# Fitting a minibinder to a DUF664 domain

The binding site on this target, a DUF664 domain-containing protein from Bacillales, poses a problem of mixed chemistry. Aromatic and aliphatic side chains lie among charges of both signs and exposed loop backbone. A binder must cover the oily surfaces while supplying partners for the polar groups it takes out of water.

Target sequence: MNKTEYAWVRQTRGILFDFCGGLEPESLTRPLDGFGYASIRDMLVHTADCYRAWIGSFILSKTNKPLTPKEDIPNISLDGIRAIFDQADALVAELLGSPDSYMDEPIDKVIPWRTTGETLTITPRKLLMHTVTHEYHHKGQIVSMIRHLGYVPPNTDVLGTDD

Starting minibinder, 90 residues: GKEEIEEFAKEFLKVIQEEMKKQPRDPEVEQEVDELIMGIIKLLQEGGSAEEVQAEFEKHKKALGEYFEPYKKPLEEHLEKAKELARKNQ

The two are predicted to dock like this:
């Protein structure tokens, strides 16, 4: 993945955020069975945290505590979540500035935020791809949650983005 | 005793970490499963009752929601072993 491709990812996320900003506040935070996480807000926080975890903590070693504390989640605003994604974008930009030799060299270490000491061996290139595709997995769930709440969701496909 | 609890803890961690490798790698789900495992081990180490072990399990099962299903069998099997160990220490 390069900077141009990641810019498309950011555009699709922006479309989703603009739509979520127009939802009734109760719809954003309403718990929904069948989607894993309780609400759209919770899913958005989770998605943003995955970037700080895999890119910020595992690859770049910026922190051992990448996840939003559970007690902070009920009071977080869309602007607060957008700020987490801004941090995620800065981390991705730093990583994409790396040479291919770094991107393709396996990292083998303890996953920093795990209390059980699990280890993972993976390249930065593969873990970046995992993180981006995992965002799209959750975006699909959020789109389904939007439909379940009775809205018509936006088109968040990359095909609909600008060059 | 302590040795039985340590043997249980090692086996519990091994089995669940093997299951985690088969699942989507979701940091927050994995953290919740870790907290379940460590919470049960801590209760056993502190002489907690089978009822306390069950309550700790149900708290994390609820928090996992649908993400519990891939872990259901190995978690429930280890829950029953943990409750047996808790009863031995009563």

All structures and binding effects described here are computed predictions, not measurements. Each trial makes substitutions in the binder and compares the variant with the reference, the best design so far, beginning with the starting sequence.

## Helices 1 and 2 and the loop between them

Q: In trial 1, does Met20→Trp cost us anything in predicted binding?

A: Yes, predicted binding drops. Met20, in binder helix 1, rests against target Arg114. Tryptophan keeps that contact and reaches target Glu118, while binder Asp26 gains packing against target Tyr37. However, binder Gln17 loses its hydrogen bond to target Thr116, and binder Asp34 its salt bridge to Arg114. The bulky indole may disturb these polar pairings.

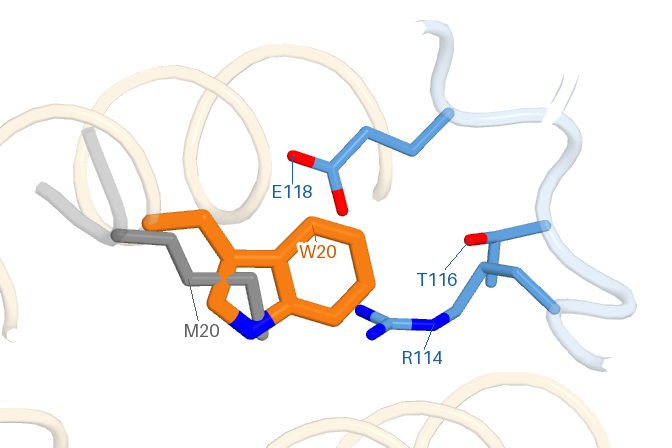
Met20→Trp near target Arg114, Thr116 and Glu118, with the old side chain gray, the new one orange and target residues blue. Throughout, dashed lines are the polar contacts of just the one model drawn; the discussion ignores those that don't recur across predictions.

Q: In trial 2, does Glu28→Asp + Asp34→Asn tighten or loosen the modelled complex?

A: It loosens the modelled complex greatly. In the reference's helix 2, Glu28 hydrogen-bonds to target His46, and Asp34 pairs with target Arg114 while hydrogen-bonding to Thr116 and the Thr115 backbone. The variant cannot be placed reliably. Shorter reach at 28, lost charge at 34, or both could be responsible.

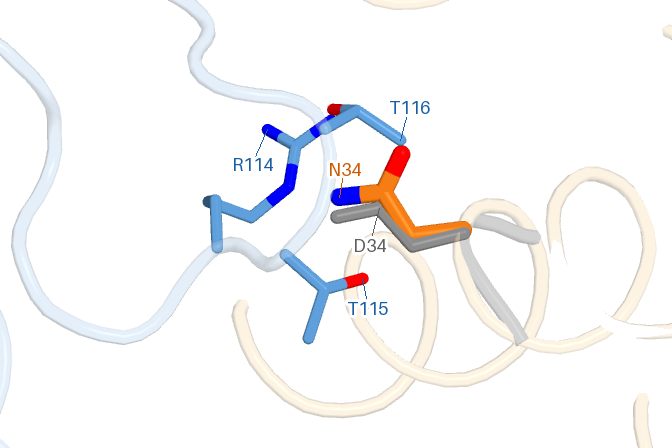
Asp34→Asn laid onto the reference pose, beside target Arg114, Thr115 and Thr116.

Q: Pick the word for predicted binding with Glu35→Arg in trial 3: stronger or weaker?

A: Neither; the predictions are about equal, and the reference stays. Binder Glu35, in helix 2, forms a salt bridge with target Lys70, whereas arginine only grazes target Thr115. That bridge may be worth little, or new packing between binder Glu66 and target Asp33 may compensate.

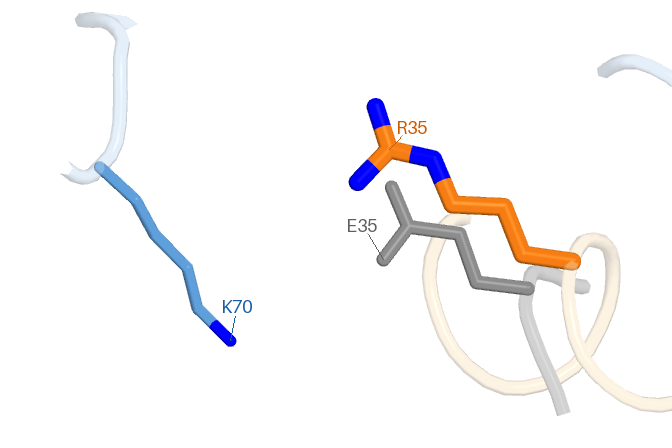
Glu35→Arg with target Lys70.

Q: In trial 4, will Pro27→Ile let the modelled binder engage more strongly?

A: No, it is predicted to engage about as strongly, so proline stays. At the start of binder helix 2, Pro27 nestles among target Cys50, Ala53, Trp54, Leu67 and Trp113. Isoleucine touches all but Ala53 and seems an adequate nonpolar replacement, although neighbouring binder residues lose packing against target Leu67 and Arg114.

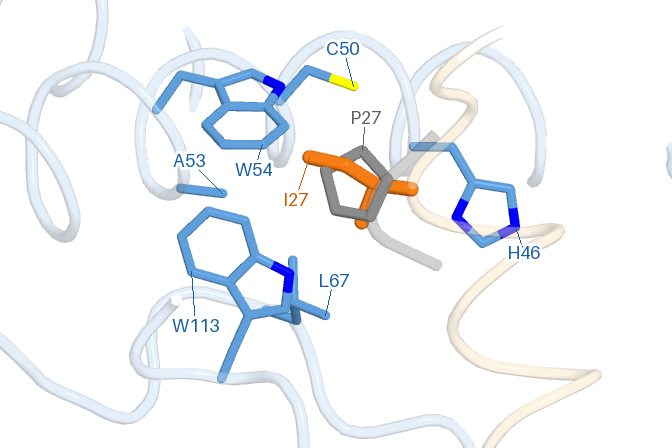
Pro27→Ile among target Cys50, Ala53, Trp54, Leu67 and Trp113.

Q: Does Arg25→Met, in trial 5, cost any predicted binding?

A: Yes, the predicted loss is large. Arg25, in the binder's loop, forms a salt bridge with target Glu118 despite lying near positive target Arg114. Methionine is long but uncharged, and the variant has no dependable pose, suggesting that the charge helps position this loop.

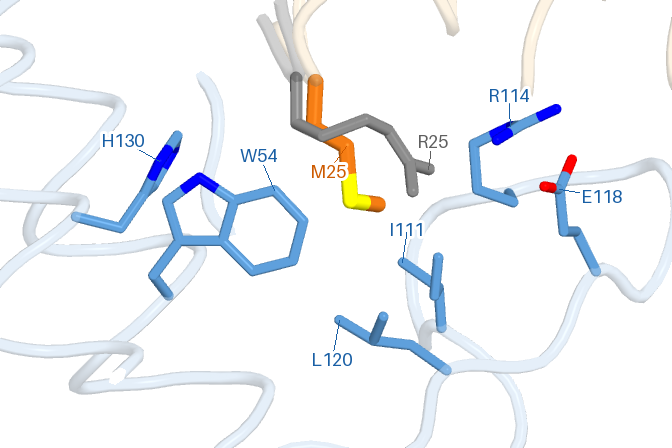
Arg25→Met laid onto the reference pose, near target Trp54, Ile111, Arg114 and Glu118.

Q: In trial 6, does Gln17→Ile tighten or loosen the computed complex?

A: It tightens the computed complex, and the variant becomes the reference. This helix 1 position trades a hydrogen bond to target Thr116 for packing against target Glu118. An exposed hydrogen bond competes with water, so covering the glutamate's carbon chain may be worth more.

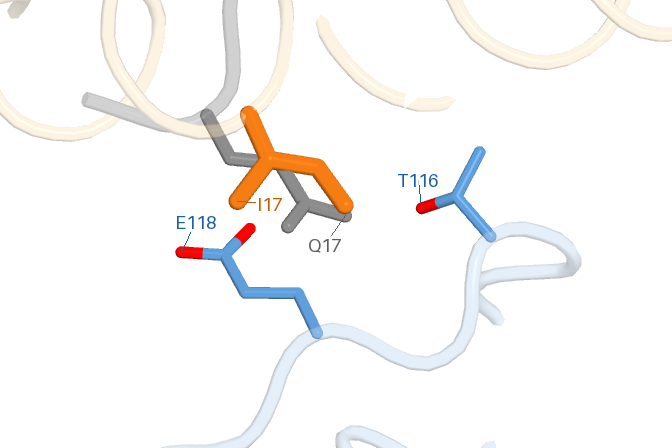
Gln17→Ile beside target Thr116 and Glu118.

## Helix 4 and the target's glycine-containing loop

Q: For Tyr67→His in trial 7, is predicted binding stronger or weaker?

A: Stronger in the prediction, and His67 is carried forward. Both rings lie against target Gly36 and Tyr37, but histidine also hydrogen-bonds to the Gly36 backbone. Elsewhere, binder Asp26 gains a hydrogen bond to target His134, and binder Glu28 gains one to Tyr37 while leaving target Asp49 and Leu67. The smaller ring may permit a better polar fit.

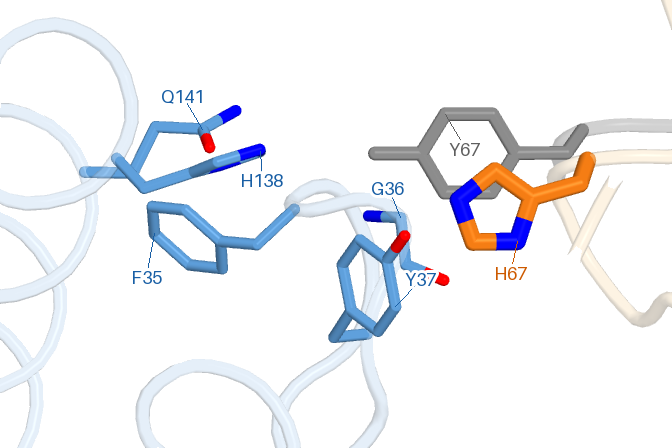
Tyr67→His beside target Phe35, Gly36 and Tyr37.

## Along the face of helices 1 and 2

Q: In trial 8, will Leu13→Ile + Glu28→Asn make predicted engagement stronger?

A: Yes, stronger engagement is predicted, and both enter the reference. Ile13, in binder helix 1, touches target Thr116 as leucine does. Binder Asn28 keeps the hydrogen bond to target His46 and exchanges contact with target Tyr37 for Leu67. Removing a negative charge in the vicinity of target Asp49 may help, but neither substitution is tested alone.

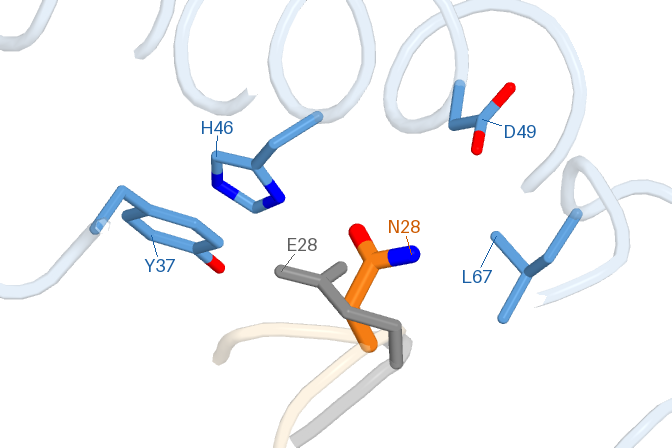
Glu28→Asn among target Tyr37, His46, Asp49 and Leu67.

Q: Does Pro27→Leu carry a predicted binding cost in trial 9?

A: Yes, computed binding weakens. Leucine retains target Cys50, Trp54 and Trp113 but misses Ala53 and Leu67, and binder Asp26 loses packing against target His46. Isoleucine, tolerated in an earlier reference, still reaches Leu67, so shape probably matters here alongside hydrophobicity.

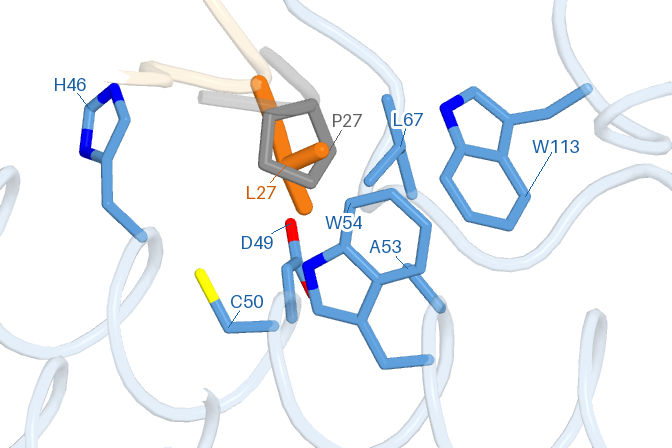
Pro27→Leu among target Cys50, Ala53, Trp54, Leu67 and Trp113.

Q: In trial 10, does Asp34→Leu tighten or loosen the modelled complex?

A: The modelled complex loosens sharply. Leucine branches much as aspartate does, but its side chain offers neither a charge for target Arg114 nor hydrogen bonds for target Thr115 and Thr116. No reliable pose emerges, plausibly because those interactions anchor helix 2.

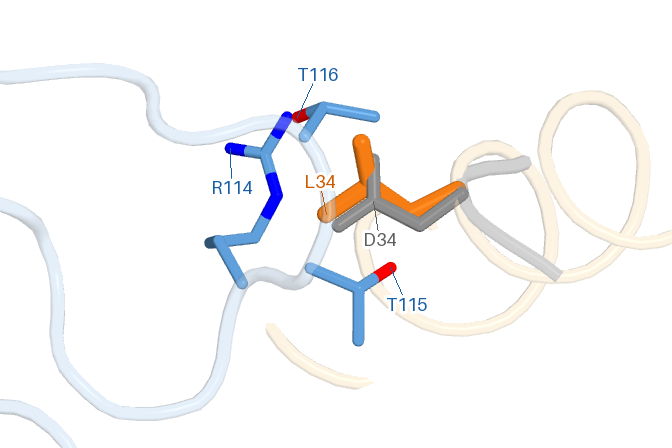
Asp34→Leu laid onto the reference pose, beside target Arg114, Thr115 and Thr116.

Q: Pick the word for trial 11, Lys21→Ala: is expected binding stronger or weaker?

A: Weaker binding is expected. Lys21, in binder helix 1, only brushes target Glu118, and alanine makes no lasting contact. Hydrogen bonds from binder Asp26 to target Tyr37 and binder Asp34 to target Thr116 also disappear. Lysine's direct contact explains little; longer-range attraction to Glu118 may contribute.

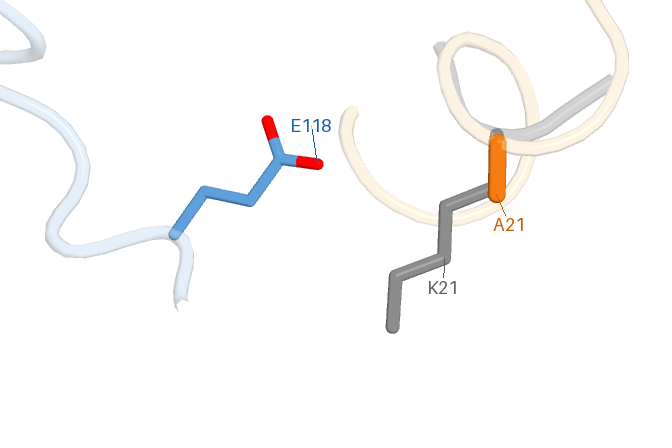
Lys21→Ala with target Glu118.

Q: In trial 12, will Asn28→His let the modelled binder engage more strongly?

A: Yes, more strongly in the model, and His28 joins the reference. Histidine keeps the packing against target His46 and Leu67, but its hydrogen bond goes to target Asp49 instead of His46. An imidazole can donate to a carboxylate, which probably suits this acidic spot. Binder Ile37 also comes to rest against target Thr116.

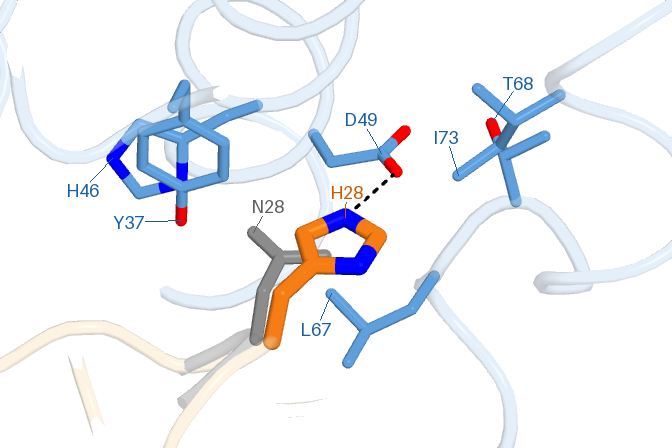
Asn28→His among target His46, Asp49 and Leu67.

Q: Does Ile17→Asn + Met20→Asp, in trial 13, cost us predicted binding?

A: Yes, predicted binding falls. Binder Asn17 adds a hydrogen bond to target Thr116, and binder Asp20 replaces methionine's packing against target Arg114 with a salt bridge. Yet Asp20 also approaches negative target Glu118, and binder Ile37 leaves Thr116. Repulsion and lost nonpolar contact may outweigh the new bonds, though the substitutions' effects cannot be separated.

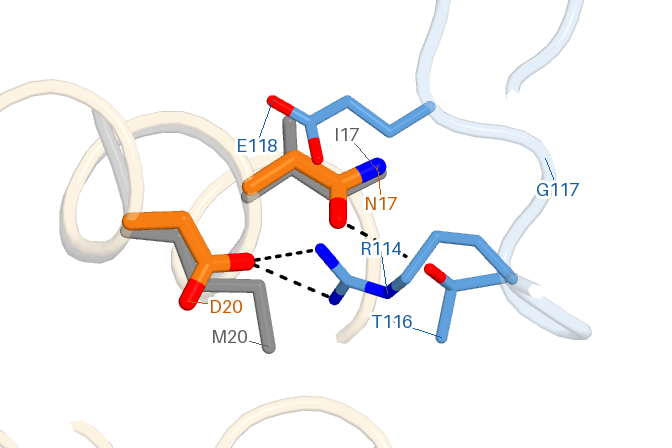
Ile17→Asn + Met20→Asp beside target Arg114, Thr116, Gly117 and Glu118.

## Helix 2 and the loop leading into it

Q: In trial 14, does Asp34→Met tighten or loosen the computed complex?

A: It makes the computed complex much looser. Methionine is more flexible than leucine, yet this variant also lacks a trustworthy pose. Flexibility apparently cannot replace the carboxylate's bonds to target Arg114, Thr115 and Thr116.

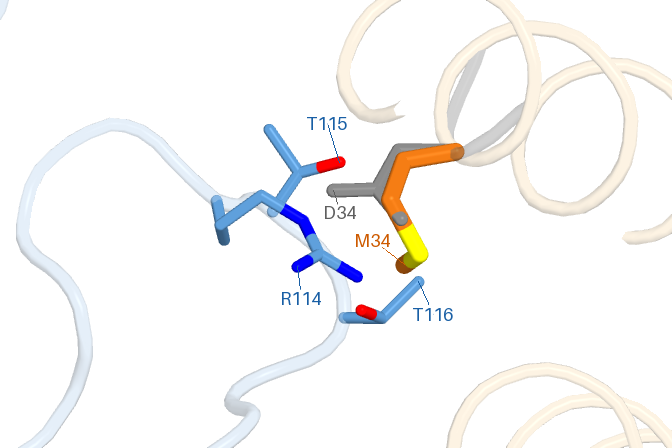
Asp34→Met laid onto the reference pose, beside target Arg114, Thr115 and Thr116.

Q: For Pro27→Phe + Asp34→Glu in trial 15, is predicted binding stronger or weaker?

A: Far weaker, by prediction. Binder Phe27 keeps proline's partners and adds target His46. Binder Glu34 hydrogen-bonds to target Thr115 and Thr116 but lacks the salt bridge to Arg114. Binder Met20 also leaves Arg114, and binder Asp26 and His28 lose hydrogen bonds to target Tyr37 and Asp49, respectively. Either larger side chain could be shifting the binder out of position.

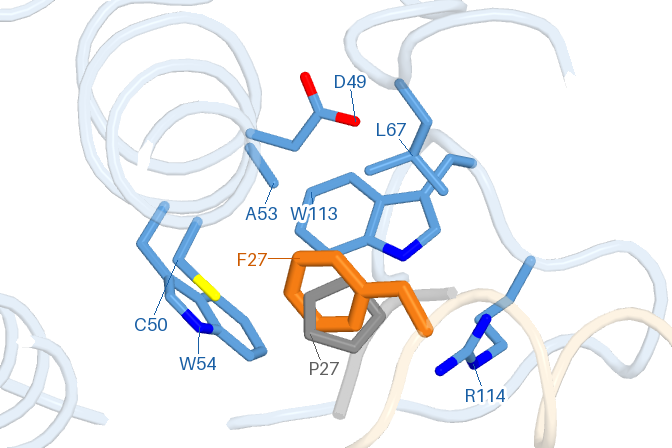
Pro27→Phe among target Cys50, Ala53, Trp54, Leu67 and Trp113.

Q: In trial 16, will His28→Tyr + Glu35→Asp strengthen predicted engagement?

A: No, predicted engagement weakens. Binder Tyr28 keeps the hydrogen bond to target Asp49, adds one to the target Thr68 backbone, and reaches target Tyr37 and Ile73. The shorter binder Asp35 scarcely reaches target Lys70, and binder Ile37 leaves target Thr116. Since losing the Lys70 bridge is tolerated in trial 3, tyrosine's bulk is a suspect, but the contacts do not settle the cause.

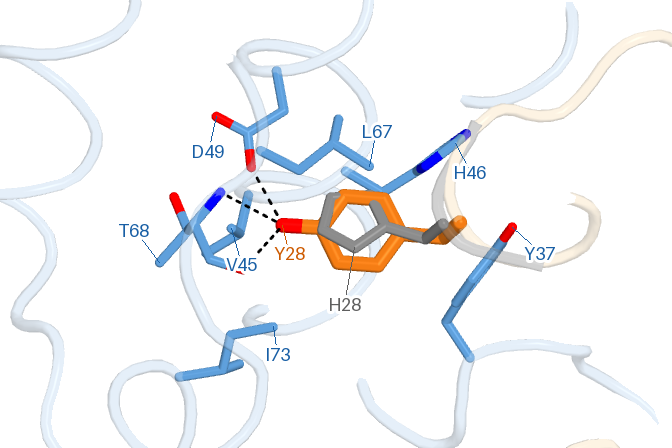
His28→Tyr among target Tyr37, His46, Asp49, Leu67, Thr68 and Ile73.

Q: Does Asp34→Tyr cost anything in predicted binding in trial 17?

A: Yes, the predicted cost is heavy. Tyrosine lies against target Thr115 and Thr116 and hydrogen-bonds to the former, but gives up target Arg114 and the Thr116 hydrogen bond. Binder Met20 and Ile37 lose their packing too. A large neutral ring seems poorly matched to a loop that accommodates a compact anion.

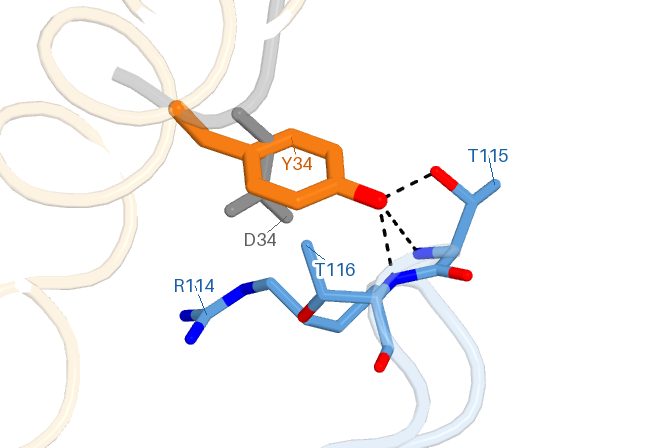
Asp34→Tyr beside target Arg114, Thr115 and Thr116.

Q: In trial 18, does Asp26→Ile tighten or loosen the modelled complex?

A: It loosens the modelled complex, so the reference stands. Asp26, in the binder's loop, hydrogen-bonds to target Tyr37 and His46. Isoleucine still touches His46 but cannot supply those bonds, probably leaving the target's polar groups less well satisfied.

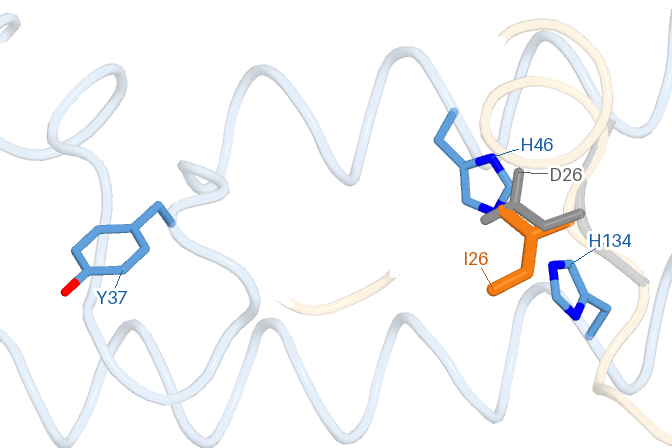
Asp26→Ile near target Tyr37, His46 and His134.

## The whole interface

The best design is the trial 12 variant, carrying Leu13→Ile + Gln17→Ile + Glu28→His + Tyr67→His. It is predicted to bind far better than the start, and its interface is modelled with confidence.

Final sequence: GKEEIEEFAKEFIKVIIEEMKKQPRDPHVEQEVDELIMGIIKLLQEGGSAEEVQAEFEKHKKALGEHFEPYKKPLEEHLEKAKELARKNQ

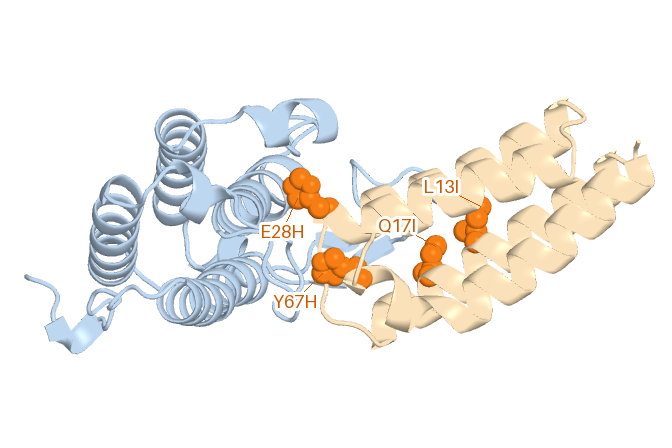
The final complex, with the target pale blue, the binder pale orange and side chains that differ from the start as orange spheres.

The predictions favor a compact nonpolar contact flanked by closely matched polar groups. Binder position 27 suits proline, or isoleucine in the starting background, against the patch around target Trp54 and Trp113. Binder position 34 calls for aspartate facing target Arg114, Thr115 and Thr116; every variant that changes it is predicted to bind far more weakly. In the binder's loop, arginine is favored at 25 for target Glu118, and aspartate at 26 for target Tyr37 and His46.

Around these positions, the predictions favor histidine at binder 28 and 67, hydrogen-bonding to target Asp49 and the Gly36 backbone. Binder helix 1 does best with nonpolar Ile17 and Met20 and positive Lys21, while position 35 in helix 2 tolerates charge reversal. They discourage replacing the polar anchors with hydrophobic side chains, and suggest caution with acids near target Asp49 or Glu118 and with bulky rings that add local contacts while neighbouring ones are lost.